The target was the co-chaperone DjlA N-terminal domain-containing protein from Lachnospiraceae, or possibly a single domain of it, with the sequence: MLKDDYIMRMINEMIHAVLVLLLGKDSENGEKLELPEVTEDNTFQKLIAMAGEGQINEAENMLWDLLEDNEIKYFQMALLFYDYLNDLDDDVLEQGDFSREEIADGLARVMKLYGYEDMARTFLI

The starting design was a minibinder of 65 residues: SREEDIEYAGELIRLIEIFERKKERNERMYEEEPSEEIAEAIEFLKKLLVEVREMLERTIERILQ

The predicted pose of the binder on its target:
Amino acid sequence: MLKDDYIMRMINEMIHAVLVLLLGKDSENGEKLELPEVTEDNTFQKLIAMAGEGQINEAENMLWDLLEDNEIKYFQMALLFYDYLNDLDDDVLEQGDFSREEIADGLARVMKLYGYEDMARTFLI
Amino acid sequence: SREEDIEYAGELIRLIEIFERKKERNERMYEEEPSEEIAEAIEFLKKLLVEVREMLERTIERILQ
Repeated sequence: MLKDDYIMRMINEMIHAVLVLLLGKDSENGEKLELPEVTEDNTFQKLIAMAGEGQINEAENMLWDLLEDNEIKYFQMALLFYDYLNDLDDDVLEQGDFSREEIADGLARVMKLYGYEDMARTFLI
Repeated sequence: SREEDIEYAGELIRLIEIFERKKERNERMYEEEPSEEIAEAIEFLKKLLVEVREMLERTIERILQ
């Protein structure tokens, strides 16, 4: 119980940190990252709707298919997706056959894919 | 814009607080039970704090110009 609350906070803080750092790269990069409005994206809204209805593994699989293109907007989608899962009650996660360990594992994999492995290792110990 | 920079500066300040807390926690863990993994985390956080503080300084300079 108390351990789960601590892990949930660490996940939230790590996601927030990466999103803030991505904004900094966009504003200071002469080539502009052009961070899109991910929360208004139809595909993202579908992912969140699927997860909220209990189809969490199916939503995660769809997300990982998108990540094959290795675009920054999909990194943002992944960060926001795992942040959404992290905010779900334990009962909702269990109903979707998912766990908080799987949230941390999936997030660590996305972080590694996009070059943030050191951050994930630091926050998740 | 100035408004965007002000908001971003606030986010960077919050990030510094997060990284400082994590570093202090790792420093306590290291004193209780030293390990190379914890030492590497502390060094990573130190470098990250330097970078974020520099980002904050530049953002404040933009706001004040």

The site was largely helical. One stretch of the target presented Y6, R9, M10, E13 and H16, followed by a mostly nonpolar run of A17, V20, L21, L23 and G24, and then E28. A second stretch, near the C-terminus, contributed D118, M119, R121, T122 and F123. The binder met this surface with two helices, the first lying mainly along the earlier stretch and reaching F123, the second touching the region around M119 as well as L21, G24 and E28. All structures and outcomes described here were computed, by comparing modelled interfaces, and none was measured. Each set of mutations was made in the best design so far, called the working design, and judged against it.

The first design carried R21Y/K22F in helix 1. Binder R21 had formed a salt bridge with target E13 while lying near the like charge of R9, and binder K22 had rested on target F123 and hydrogen-bonded to its backbone. Predicted binding was weaker, and the starting design was retained. The tyrosine found no lasting partner. The phenylalanine touched target M10 and F123, but binder I18 lost F123 and binder F19 lost M119. The ring may have displaced its neighbours, although the pair could not separate this from the loss of the polar contacts.

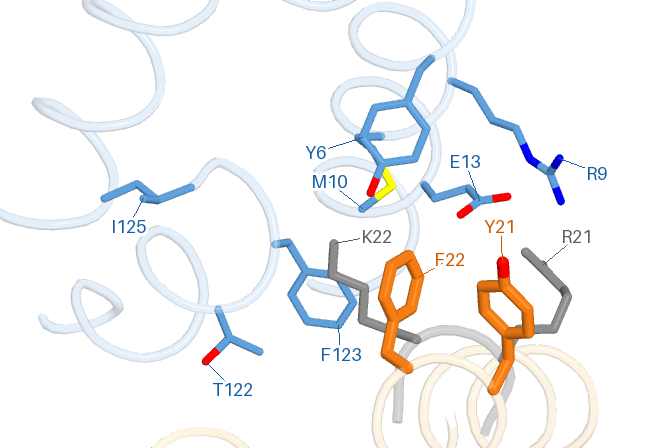
R21Y/K22F beside target R9, M10, E13 and F123, with old side chains in gray, new ones in orange and target residues in blue. Dashes in these pictures mark polar contacts in a single prediction; a bond that most other predictions lack is treated as absent in the text.

In R25Q/I38A, the arginine of helix 1 had lain against target Y6 and hydrogen-bonded to it, whereas I38 in helix 2 had no regular contact with the target. The modelled interface improved, and this became the working design. Q25 only grazed Y6, A38 stayed clear of the target, and binder K22 gained a contact with target T122. A small adjustment in how the helices sat was possible, but the contacts offered no clear explanation, and neither mutation could be credited alone.

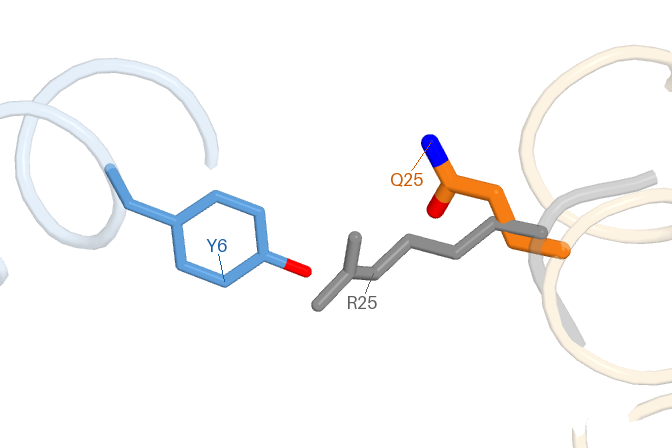
R25Q next to target Y6.

F19T/L45K altered a nonpolar residue on each helix. Binder F19 had lain against target A17, M119 and F123, bridging both stretches of the site, and binder L45 against T122. Predicted binding was far weaker, and the pair was discarded. The binder could no longer be placed on the target with confidence, so no new contacts could be read. Removing an aromatic ring and introducing a charge probably disrupted the hydrophobic centre of the interface, with the share of each unknown.

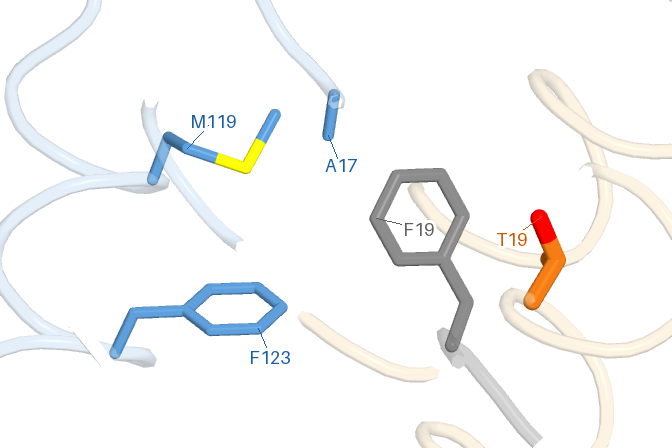
F19T, laid onto the earlier design's pose, with target A17, M119 and F123.

L12I/L15G changed two leucines of helix 1. Binder L12 had only brushed target V20, while L15 had covered A17, V20 and L21. Computed binding went down, so the working design stood. I12 remained as marginal as its predecessor, and G15 made no persistent contact. Binder Y8 also lost its hold on target V20, and binder M55 left target L21. The glycine was the likelier cause, since it would leave a nonpolar patch uncovered and tends to destabilize helices, but it was not tested alone.

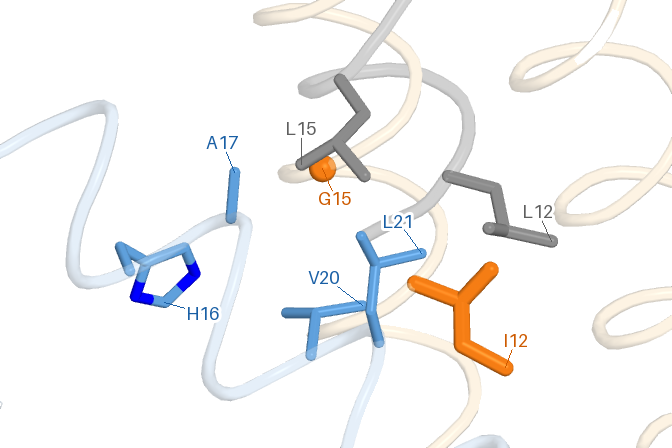
L12I/L15G facing target H16, A17, V20 and L21.

The single mutation K22L replaced a binder lysine that, in the working design, hydrogen-bonded to target Y6 and lay along T122 and F123. Predicted affinity was higher, and the leucine was carried forward. It sat against target F123, and the gain came despite the loss of the hydrogen bond and of the contact between binder F19 and target M119. The position seemed to suit a compact aliphatic side chain, which could cover the target's ring without the cost of partly burying a charge.

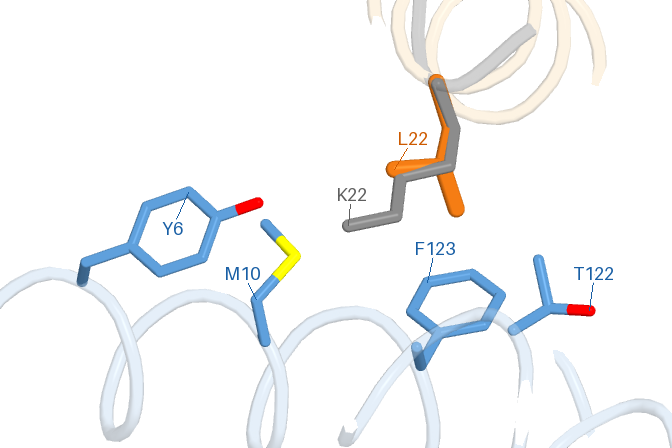
K22L among target Y6, M10, T122 and F123.

R21D reversed the charge of the binder residue that paired with target E13 and lay close to R9. Predicted binding was essentially unchanged, and the arginine stayed. The aspartate formed no stable contact with the target. The salt bridge therefore appeared to be worth little on balance, perhaps because attraction to E13 had been offset by repulsion from R9.

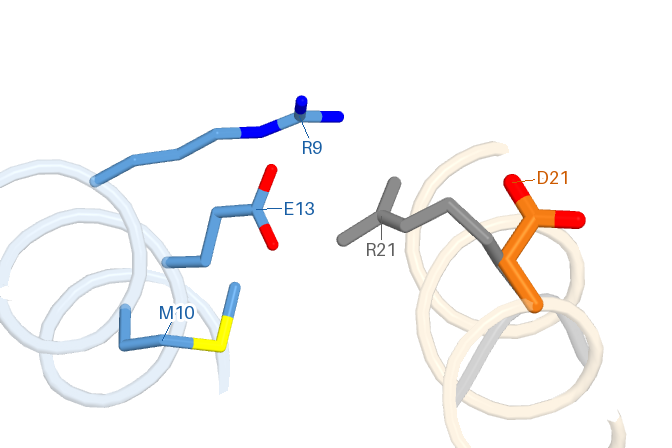
R21D near target R9, M10 and E13.

L15V shortened the binder side chain that covered target A17, V20 and L21. Predicted binding was stronger, and valine entered the working design. V15 kept A17 and V20 but no longer reached L21, while binder F19 regained target M119. Valine was probably large enough to cover the patch, and its smaller bulk may have let the neighbouring ring, one helical turn away, settle more closely.

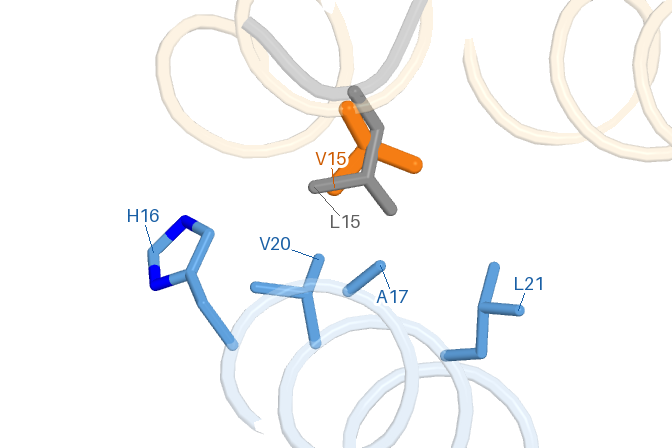
L15V against target H16, A17, V20 and L21.

P34G fell in a loop of the binder, where the proline had no consistent contact with the target. Computed binding stayed about level, and the mutation was not kept. The glycine was equally uninvolved, which suggested that added flexibility in this loop mattered little to the modelled interface.

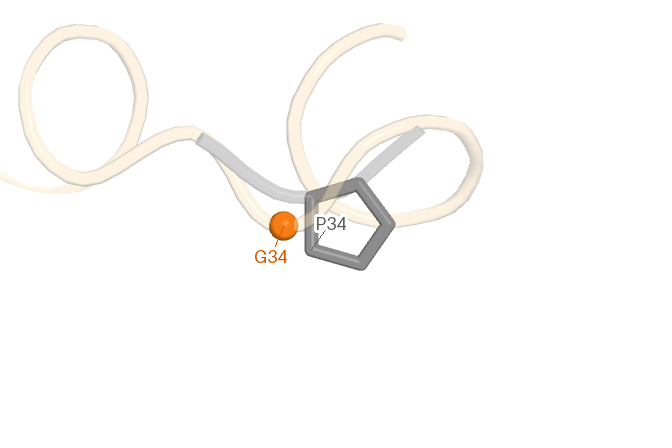
P34G, with no target residue close enough to be drawn.

I18V removed a single carbon from a helix 1 residue that touched target E13 and F123. Predicted affinity was much the same, and isoleucine was retained. Valine reached both of the same partners, so the extra carbon was apparently dispensable.

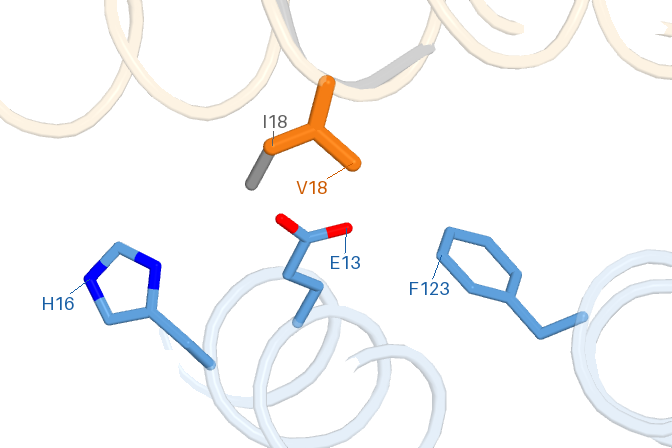
I18V with target E13, H16 and F123.

V52F placed an aromatic ring in helix 2, where the valine had been at the very edge of contact with target L21. The modelled interface deteriorated, and the mutation was dropped. F52 did press against L21, but binder M55 lost that same residue and binder F19 lost target M119. The ring probably competed for space that was already well used, so that its new contact came at the expense of existing ones.

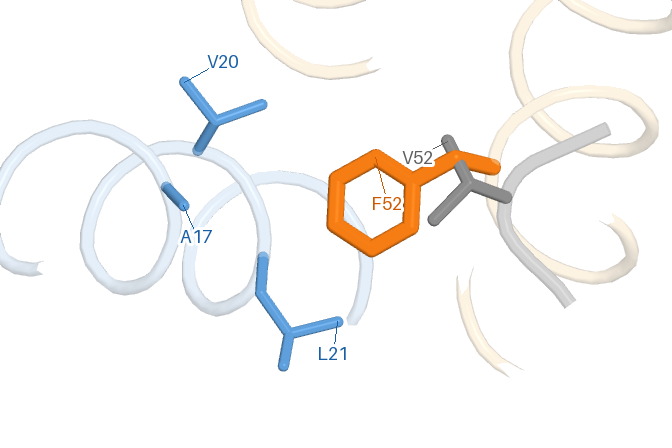
V52F beside target A17, V20 and L21.

G10I added a branched side chain at a helix 1 position that had not engaged the target. There was no appreciable change in predicted binding, and the working design stayed as it was. The isoleucine did not engage the target either, consistent with a position outside the binding face.

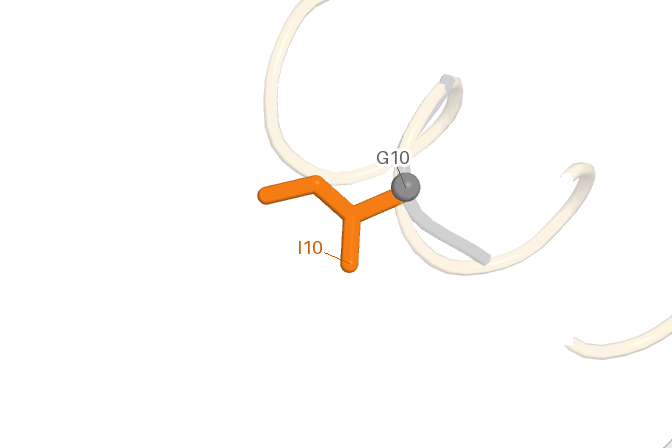
G10I, which had no target residue near enough to be shown.

V15A/E40N combined a mutation in each helix. Binder V15 had rested on target A17 and V20, and binder E40 had only a glancing contact with R121. Computed binding went down sharply, and both were rejected. Neither new residue maintained contact with the target. Because E40 had contributed so little contact, the alanine was the more plausible cause, though this was not isolated. Together with the glycine and leucine variants, the result suggested a size optimum at position 15 near valine.

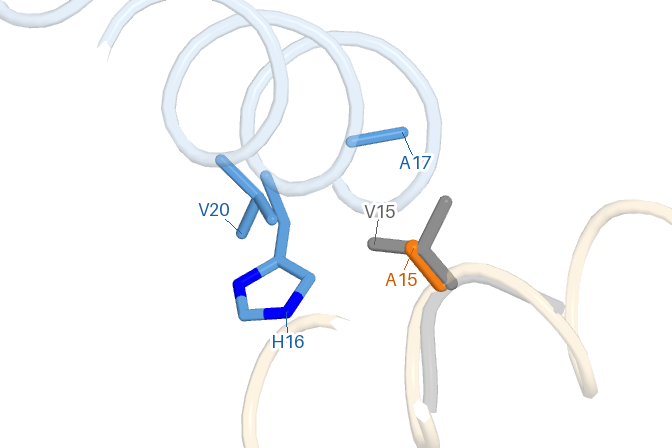
V15A opposite target H16, A17 and V20.

L22F enlarged the binder leucine, which by then lay against both T122 and F123 of the target. Predicted binding was greatly reduced, so leucine remained. The ring touched target M10 and F123, and binder L45 gained F123, but binder I18 lost F123 and binder F19 lost M119. The same two losses had accompanied R21Y/K22F. Seen now with a single mutation, they supported the inference that phenylalanine was too bulky here and disturbed the packing around it.

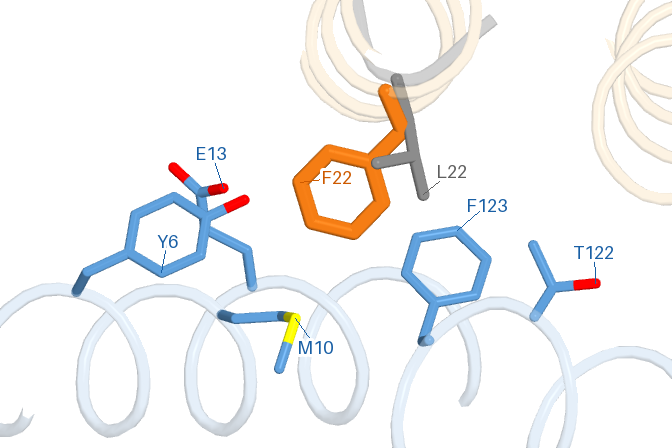
L22F among target Y6, M10, E13, T122 and F123.

F44A truncated the helix 2 residue that spanned target D118, M119 and T122. Predicted affinity was much lower, and the phenylalanine was kept. Alanine touched only D118, which binder L48 now also reached. The effects extended to helix 1, where I18 and F19 both lost target F123 and L22 lost T122. The ring of F44 thus seemed both to supply a broad contact of its own and to hold the binder against the C-terminal stretch.

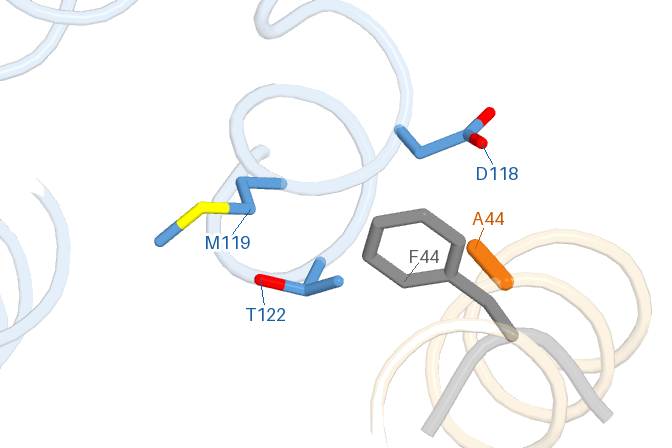
F44A with target D118, M119 and T122.

E4D/E11M altered two glutamates early in helix 1. Binder E4 had skimmed target K32, while E11 had hydrogen-bonded to H16 and lain against V20. The modelled interface was neither better nor worse to any clear degree, and the pair was not adopted. D4 made only a faint contact with target L33, and M11 kept V20 without the hydrogen bond. That bond may have been of little value, or the nonpolar methionine may have compensated for it.

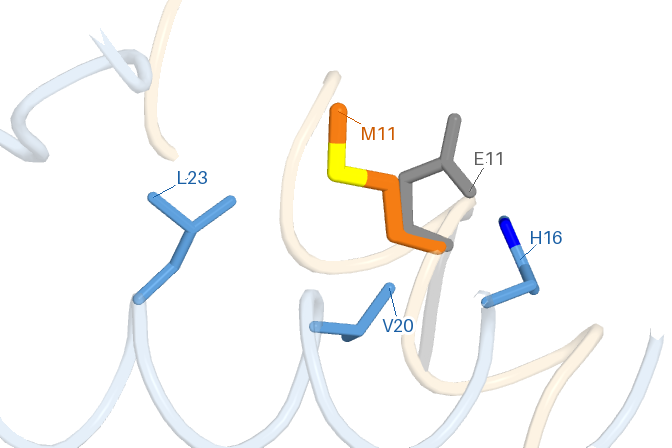
E11M near target H16, V20 and L23.

Y8T/F19Y changed two aromatic residues of helix 1. Binder Y8 had lain over target V20, L23 and G24, with hydrogen bonds to the backbone of V20 and G24, and F19 had bridged A17, M119 and F123. Predicted binding was far weaker, and the design was set aside. No reliable placement of the binder emerged. Threonine could have been too short to cover the surface beneath Y8, and a hydroxyl at position 19 could have been costly in nonpolar surroundings. Either or both may have been responsible.

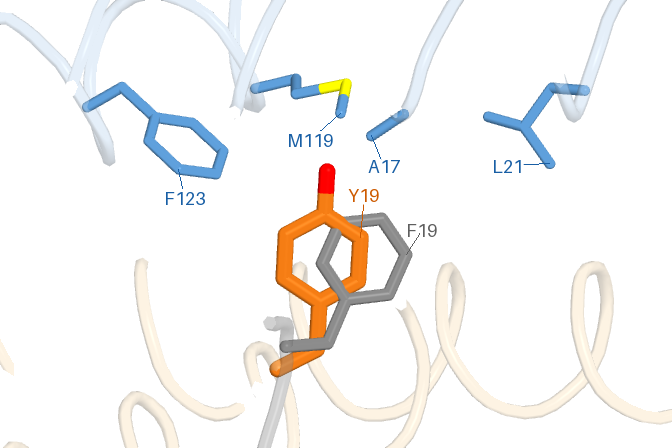
F19Y with target A17, L21, M119 and F123.

M55E introduced a charge where the helix 2 methionine had touched target L21 and G24. Computed binding hardly moved, and methionine was retained. The glutamate scarcely reached G24, and binder Y8 lost its packing on target V20 along with both backbone hydrogen bonds. The contacts did not explain why these losses cost so little, and they cautioned against treating the hydrogen bonds of Y8 as essential.

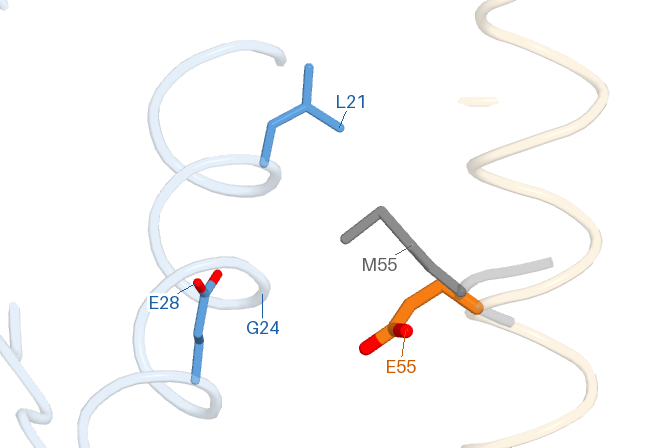
M55E beside target L21, G24 and E28.

The best design overall carried L15V/K22L/R25Q/I38A. Its predicted binding was far stronger than that of the starting design, and its interface, in which binder Q25 hydrogen-bonded to target Y6, was modelled with confidence. Its sequence was: SREEDIEYAGELIRVIEIFERLKEQNERMYEEEPSEEAAEAIEFLKKLLVEVREMLERTIERILQ

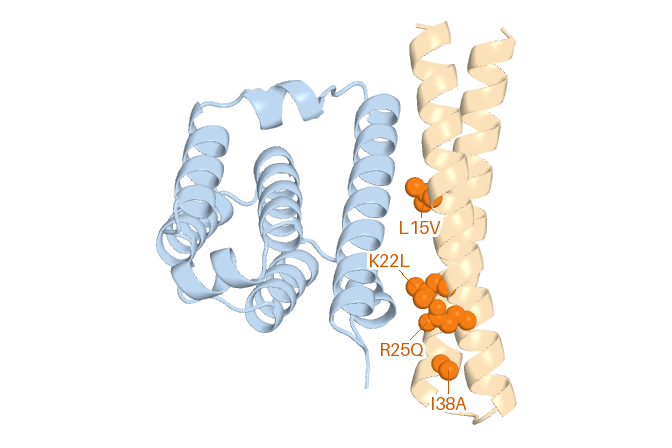
The final complex, with the target in pale blue, the binder in pale orange and the side chains that differ from the start as orange spheres.

Overall, the predictions favored a closely fitted nonpolar surface over target A17, V20, M119, T122 and F123. On the binder, this meant a large ring such as phenylalanine at position 44, valine at 15, leucine at 22, and isoleucine or valine at 18. They also favored keeping F19, Y8 and L45, although these were changed only in pairs, and Q25 and A38 were likewise supported only together. Positions 10 and 34, away from the target, tolerated the substitutions tried, as did the contacting positions 11, 21 and 55. The changes to avoid were aromatic bulk at 22 or 52, truncation of F44 and, on the evidence of paired mutations, side chains smaller than valine at 15 or added polarity around 19 and 45.